The target is a bacterial acylphosphatase, and the binder is an antibody Fv.

Target sequence: MTATWQIVVHGLVQGVGFRAACVVEARRIGLAGWVRNRRDGTVEAIAHGEAEQLLALCEWMRQGPPGAQVSSCDVDRTWVAELPLKGFEQRASI

Starting design: VH: EVQLQESGPGLVQPSQSLSITCTVSGFSLSSYSVHWVRQSPGKGLEWLGVINLVGTPTYNAAFISRLSISKDNSKSQVFFKMNSLQTNDTAIYFCVRSEIFRPYFEYWGQGTLVTVSA VL: DVLMTQTPLSLPVSLGDQASISCRSSQTLLVIDGLAFVEWYLQKPGQSPKLLIYKLSRRLSGVPDRFSGSGSGTDFTLKISRVEAADLGVYYCFQSFFDPLTFGGGTKLEIK

The predicted pose of the binder on its target:
């Protein structure tokens, strides 16, 4: 059973290499999607895959890379307009 | 103020097609998803599908062979078409706004009754 | 499809009573940080459903704190402390994790 999730992490999460590390981890897990910074200081991921894969990414994102201090992790089910055909990428900040 | 209003035919004969137009105001279809839900005595509330902000539909698999959802952002209208109606398709049909990232149905139309009768 | 089975079908109460409505899913709904993709709606006669609770236990803005949602696994509960006349109607649970999205069959909260 596959789904698409929005995962938003709050805290000291920008400027610590979060997006680059998230791409590596999401690709290792086998998820499709993308990650970006948001103007409110959060990091947002959109990920598509199996529930177990999505949970694994959420668990990783609660920790983040060295230097990150994640204060909360919000998850929502979603229907995003477009996903990458395959793979996981970094997208432009908004 | 956010409003959604369904306009449908009321009565449809078996095997015919149903077309419903959802006209929205107070928000842009380019910023929100619109879902279709129906309510019948036999099956209660059923989610039928969604059209997202860029016009890509996703359908409940039970309806995918006969359901088409589209929209026209400039007219603020979402179009629902369902083919091959039978009497058990008699229901109140709702269009419902959600945010792209939140499948919580906060804003509903008032619904339109569609009766399928020979 | 995930079946959402509500009990009871009808719940007669006196005003001021506590009410408890059960919803059971046919599959385990995953819980993330104590939250699940389970919602509760109230539908009054002649009206569209209204969202009360989202993500298991979060109240929508304007919903009184006498409403609380809880649960895990396959068992979910809506509780209403001190029922008021405005609370009467049909309550639906809803799961938004698995496609297709599915509602429960409803529980009618009515005066005894």

Binder residues carry H: or L: for the heavy or light chain, numbered sequentially along each, and unprefixed residues belong to the target. All structures and outcomes here come from computer prediction, with nothing measured in a lab.

The starting design sits along the target's strand from Val75 to Arg77 and the loop that follows. Trp79 in that loop is surrounded by H:His35, H:Val50, H:Thr58, H:Pro103 and L:Leu101. L:Phe37 lies along the strand, while L:Lys55 forms a salt bridge with Asp76 and L:Asp99 forms one with Arg77. The light chain also reaches Met1, Trp5 and the helix residue Leu55.

Round 1 puts asparagine in place of L:Phe98, a CDR-L3 residue resting against Met1. Affinity is expected to stay about the same, and the edit is dropped. Asparagine finds no lasting partner, while H:Phe101 picks up Val80. The ring's contact with Met1 seems to be worth little.

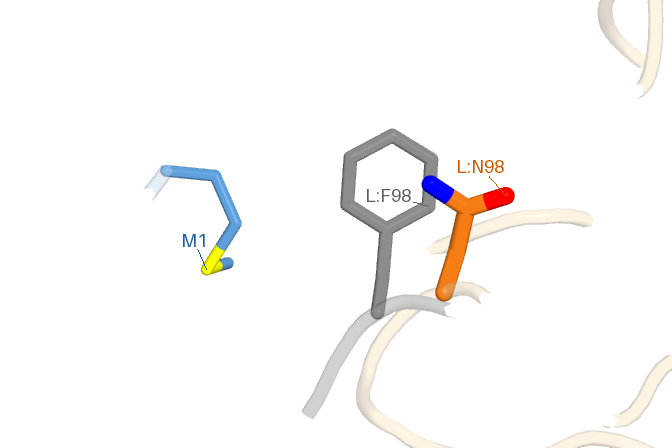
Asparagine in place of L:Phe98 near Met1, with the old side chain gray, the new one orange and the target blue. Here and below, any dashes link polar atoms that lie close in one sampled model; the description keeps to bonds found in a majority of the models.

Round 2 tries threonine in place of L:Leu101, one of the residues around Trp79. No real change in affinity is predicted, so the starting design stays. Threonine still touches Trp79, and H:Asn52 gains a hydrogen bond to that residue's backbone. A smaller, more polar side chain apparently serves here too.

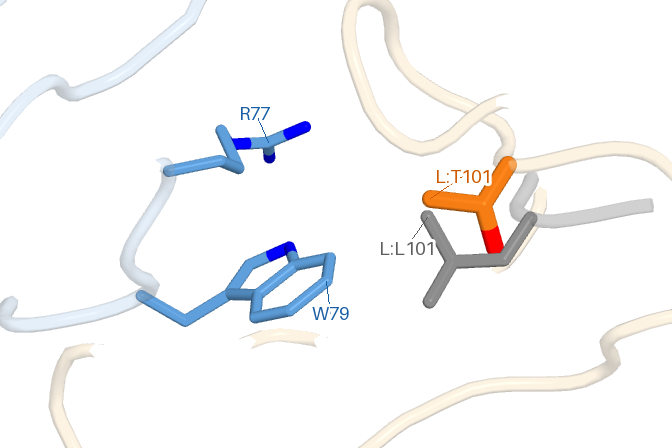
Threonine in place of L:Leu101, with Arg77 and Trp79.

Round 3 combines threonine in place of L:Asp99, the salt-bridge partner of Arg77, with phenylalanine in place of L:Leu101 beside Trp79. The pair is expected to reduce affinity and is discarded. The binder can no longer be placed reliably on the target. Losing the charge or crowding Trp79 could each be responsible.

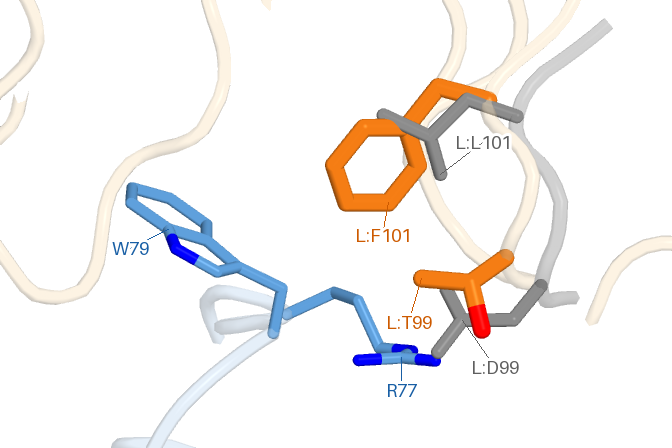
Threonine in place of L:Asp99 and phenylalanine in place of L:Leu101, with Arg77 and Trp79.

Round 4 tests arginine in place of H:Ile100, in CDR-H3, whose backbone hydrogen-bonds to Thr78. Predicted affinity hardly moves, and isoleucine stays. Arginine only grazes Thr78, which suggests that neither the isoleucine side chain nor that bond is decisive.

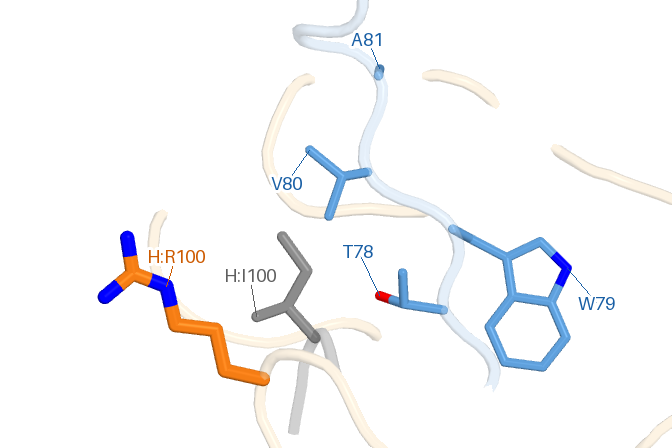
Arginine in place of H:Ile100, with Thr78, Trp79, Val80 and Ala81.

Round 5 places isoleucine in place of L:Asp99, which pairs with Arg77. This is expected to reduce affinity, so aspartate remains. Again the predicted arrangement becomes uncertain. Both designs with an uncharged residue here fare worse, pointing to the salt bridge as an anchor and offering a likely explanation for round 3.

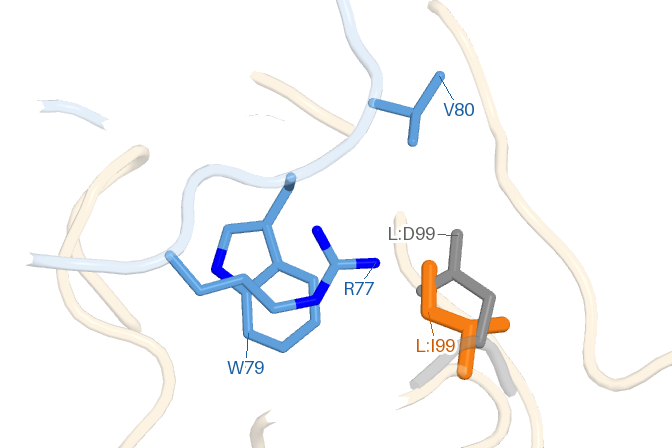
Isoleucine in place of L:Asp99, with Arg77, Trp79 and Val80.

Round 6 brings valine in place of L:Phe98, next to Met1. The edit is expected to enhance affinity greatly, and this becomes the best design so far. Valine keeps the Met1 contact, and new ones appear between L:Val2 and Met1, L:Val31 and Trp5, and H:Asn52 and Trp79. Contacts with Ile46 and Leu55 are lost elsewhere. A compact hydrophobic residue may let the binder settle better than the ring does, while holding Met1 as asparagine cannot.

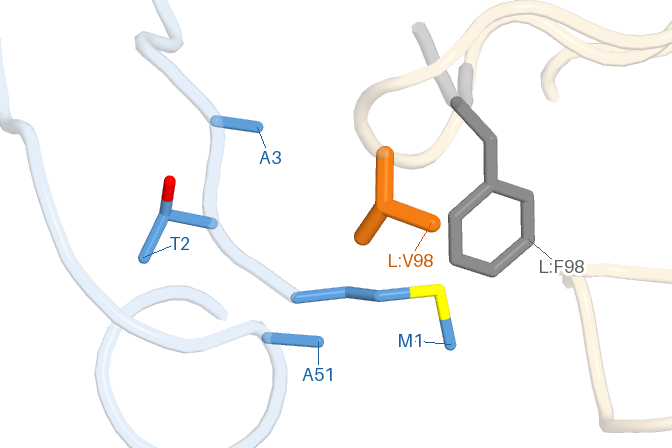
Valine in place of L:Phe98, with Met1, Thr2, Ala3 and Ala51.

Round 7 uses valine in place of L:Phe37, a CDR-L1 residue that now covers Trp5, Val75 and Asp76. A large reduction in affinity is expected, and phenylalanine is retained. Valine scarcely reaches Val75, and two hydrogen bonds disappear: L:Lys55 to the Val75 backbone, and the L:Ser96 backbone to Arg77. The broad ring probably fills this space and positions its neighbors along the strand.

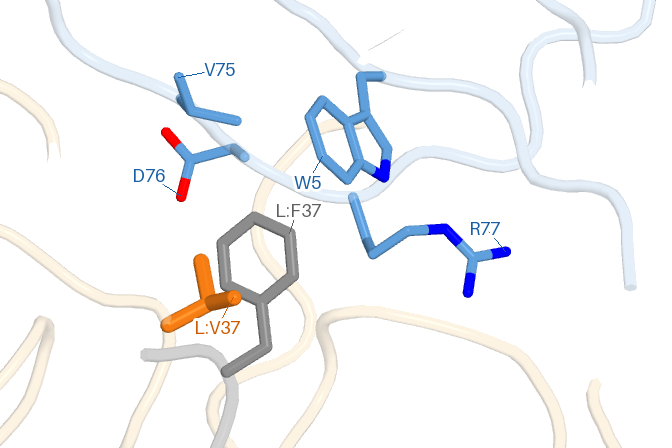
Valine in place of L:Phe37, with Trp5, Val75, Asp76 and Arg77.

Round 8 introduces glutamate in place of H:Val50, a CDR-H2 residue lying against Trp79. It is expected to reduce affinity sharply and is rejected. No dependable binding geometry emerges. The likely cost is burying a longer, charged side chain against the indole ring, where it must shed water.

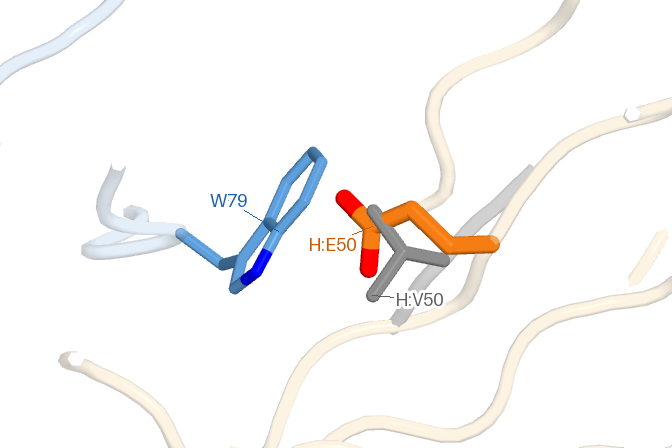
Glutamate in place of H:Val50, with Trp79.

Round 9 has aspartate in place of both H:Ile100, which bonds to Thr78 through its backbone, and L:Leu101, which touches Trp79. Together they are expected to leave affinity much as it is, and neither is kept. H:Asp100 preserves the backbone bond and meets Val80, while L:Asp101 trades Trp79 for a salt bridge with Arg77. That nearby positive charge may explain why an acid is tolerated on this side of Trp79.

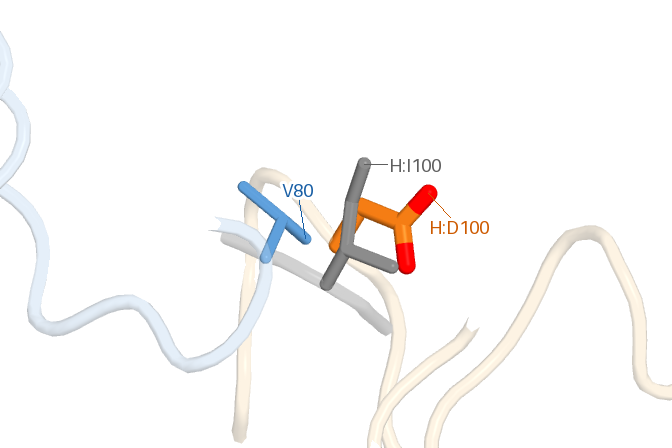
Aspartate in place of H:Ile100, with Val80.

Round 10 makes three edits. Tyrosine goes in place of H:Phe101, which touches Gln6, Thr78 and Val80. Serine goes in place of H:Arg102, which only brushes Asp76 and Arg77, and valine in place of L:Ser96, whose backbone bonds to Arg77. The set is expected to enhance affinity, and all three carry forward. H:Tyr101 keeps Gln6 and Thr78, H:Ser102 forms a backbone-to-backbone hydrogen bond with Arg77, and L:Val96 adds packing against Arg77 to the existing bond. A closer fit around Arg77, with one less positive charge nearby, is a plausible reason, though no single edit can be credited.

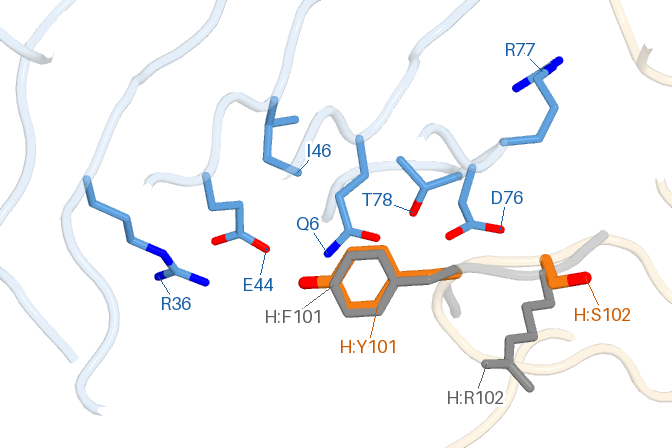
Tyrosine in place of H:Phe101 and serine in place of H:Arg102, with Gln6, Arg36, Glu44, Ile46 and Asp76 to Thr78.

Round 11 substitutes asparagine in place of H:Tyr101, which leans on Gln6 and Thr78. Expected affinity is essentially unchanged, and tyrosine stays. Asparagine makes only glancing contacts with Gln6, Asp76 and Arg77, and the bond from H:Ile100 to Thr78 is lost. The ring seems dispensable, which hints that the gain in round 10 comes from the other edits.

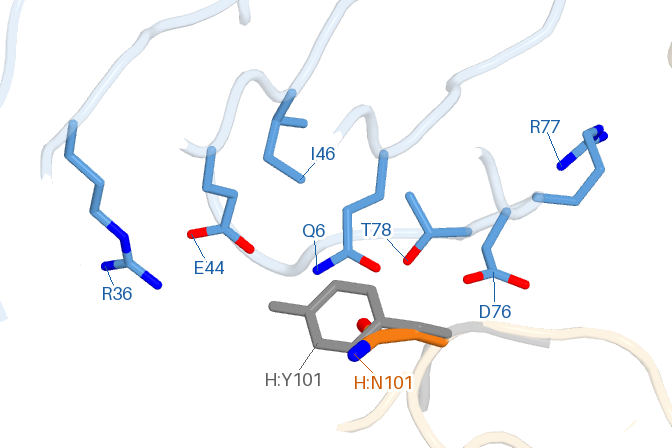
Asparagine in place of H:Tyr101, with Gln6, Arg36, Glu44, Ile46 and Asp76 to Thr78.

Round 12 pairs valine in place of H:Thr58, which borders Trp79, with asparagine in place of H:Tyr104, which has no consistent target contact in the best design so far. The prediction is for similar affinity, so both are set aside. Valine touches Trp79 as the similarly shaped threonine does, and asparagine stays unengaged. The threonine hydroxyl is probably not needed.

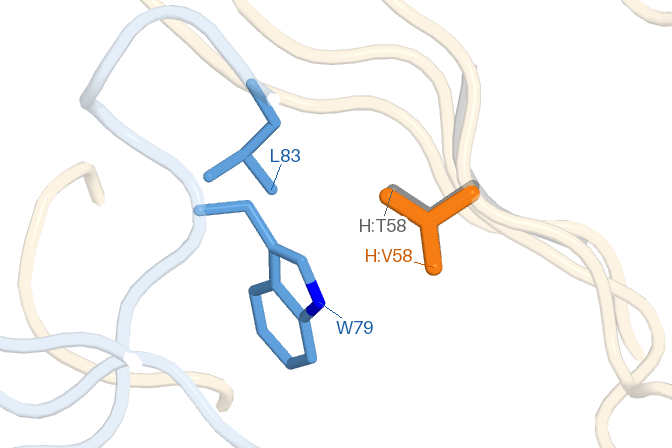
Valine in place of H:Thr58, with Trp79 and Leu83.

Round 13 tries alanine in place of H:Pro103, a CDR-H3 residue touching Arg77 and Trp79. This is expected to enhance affinity, giving a new best design so far. Alanine keeps Trp79, while H:Leu53 and H:Ile100 gain Val80. L:Ile32 shifts from Val75 to Cys58, and H:Val54 loses Ala81. Releasing proline's backbone constraint may help CDR-H3 fit the target loop, although the contacts alone do not settle the cause.

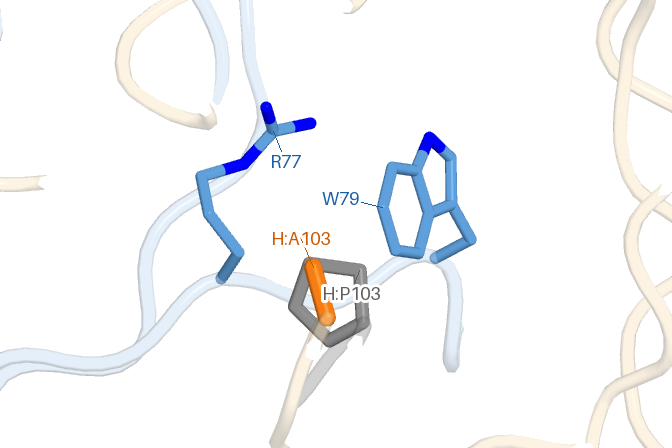
Alanine in place of H:Pro103, with Arg77 and Trp79.

Round 14 changes three positions. Phenylalanine goes in place of H:Tyr101, now against Gln6, Thr78 and Val80, and valine in place of L:Ile32, against Cys58, Arg62 and Cys73. Valine also goes in place of L:Phe97, which contacts Trp5, Ala51 and Leu55 and bonds to Trp5 through its backbone. The combination is expected to reduce affinity and is abandoned. H:Phe101 keeps the same partners, L:Val32 loses Cys58, and L:Val97 retains only the backbone bond. Lost hydrophobic packing, especially at L:97, is the likeliest cause, but the edits are not tested separately.

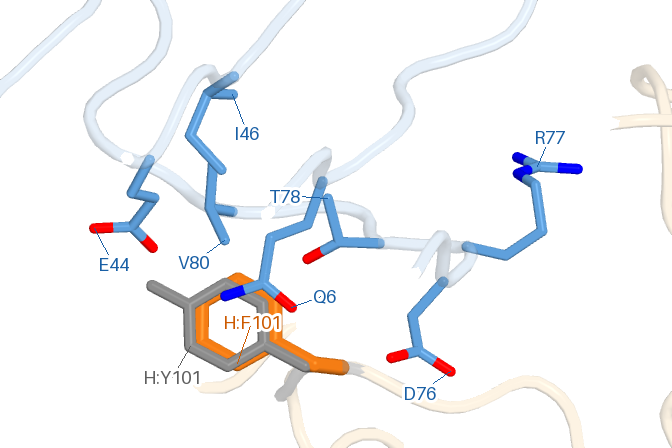
Phenylalanine in place of H:Tyr101, with Gln6, Glu44, Ile46, Asp76 to Thr78, and Val80.

Round 15 puts alanine in place of H:Asn52, which touches Trp79 and hydrogen-bonds to its backbone. Little difference in affinity is expected, and asparagine is retained. Alanine loses the bond but still meets the tryptophan. The bond may add little because water can satisfy the same groups.

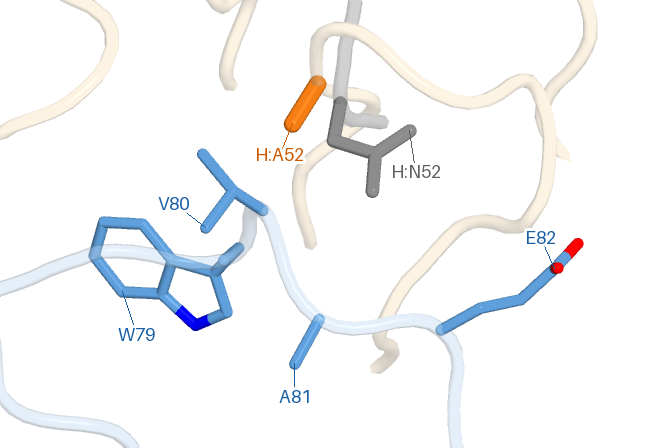
Alanine in place of H:Asn52, with Trp79, Val80, Ala81 and Glu82.

Round 16 combines glycine in place of H:Thr56, which hydrogen-bonds to Glu82, with asparagine in place of H:Tyr104, which in the best design so far bonds to Asp76. The pair is expected to enhance affinity, and both edits are adopted. Glycine hardly reaches Glu82, asparagine has no stable partner, and L:Ile32 returns from Cys58 to Val75. With two hydrogen bonds gone, the contacts do not explain the gain. Glycine might ease the turn of CDR-H2, but its effect is not isolated.

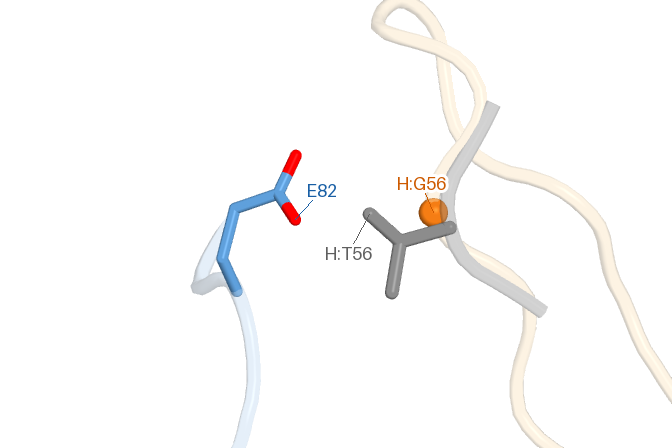
Glycine in place of H:Thr56, with Glu82.

Round 17 tests leucine in place of H:Ser102, whose backbone pairs with that of Arg77, proline in place of L:Val98 beside Met1, and methionine in place of L:Leu101 beside Trp79. These are expected to reduce affinity severely, and none is kept. The complex no longer has a trustworthy predicted arrangement. Proline could distort CDR-L3, or leucine could crowd the strand, but the blame cannot be assigned.

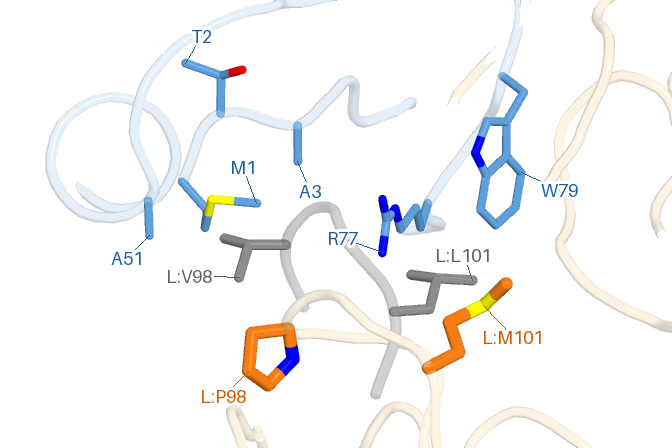
Proline in place of L:Val98 and methionine in place of L:Leu101, with Met1, Thr2, Ala3, Ala51, Arg77 and Trp79.

The best design overall comes from round 16 and carries H:Gly56, H:Tyr101, H:Ser102, H:Ala103, H:Asn104, L:Val96 and L:Val98. Its interface is predicted with confidence, and its expected affinity is far above that of the starting design.

Final design: VH: EVQLQESGPGLVQPSQSLSITCTVSGFSLSSYSVHWVRQSPGKGLEWLGVINLVGGPTYNAAFISRLSISKDNSKSQVFFKMNSLQTNDTAIYFCVRSEIYSANFEYWGQGTLVTVSA VL: DVLMTQTPLSLPVSLGDQASISCRSSQTLLVIDGLAFVEWYLQKPGQSPKLLIYKLSRRLSGVPDRFSGSGSGTDFTLKISRVEAADLGVYYCFQVFVDPLTFGGGTKLEIK

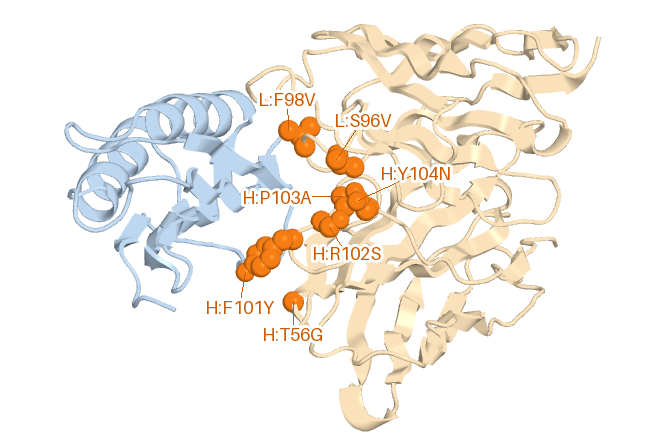
The whole final complex, with the target pale blue, the binder pale orange and the side chains that differ from the start as orange spheres.

The predictions favor a binder that encloses Trp79, holds Arg77 and covers the surface around Trp5 and Val75. Beside Trp79, they favor a small nonpolar residue at H:50 and alanine over proline at H:103. Arg77 is best served by aspartate at L:99, with backbone hydrogen bonds from serine at H:102 and valine at L:96, two residues introduced together. Trp5 and its neighbors call for a large aromatic side chain at L:37 and probably at L:97, whereas compact valine is preferred at L:98 beside Met1.

There is more latitude at H:52, H:58, H:100, H:101 and L:101, and hydrogen bonds from H:56 and H:104 appear optional. The changes to avoid, on these predictions, are removing the acid at L:99, shrinking the ring at L:37 and putting a charge against Trp79 at H:50. Proline at L:98 and a bulky residue at H:102 remain suspect, though they are seen only in combination.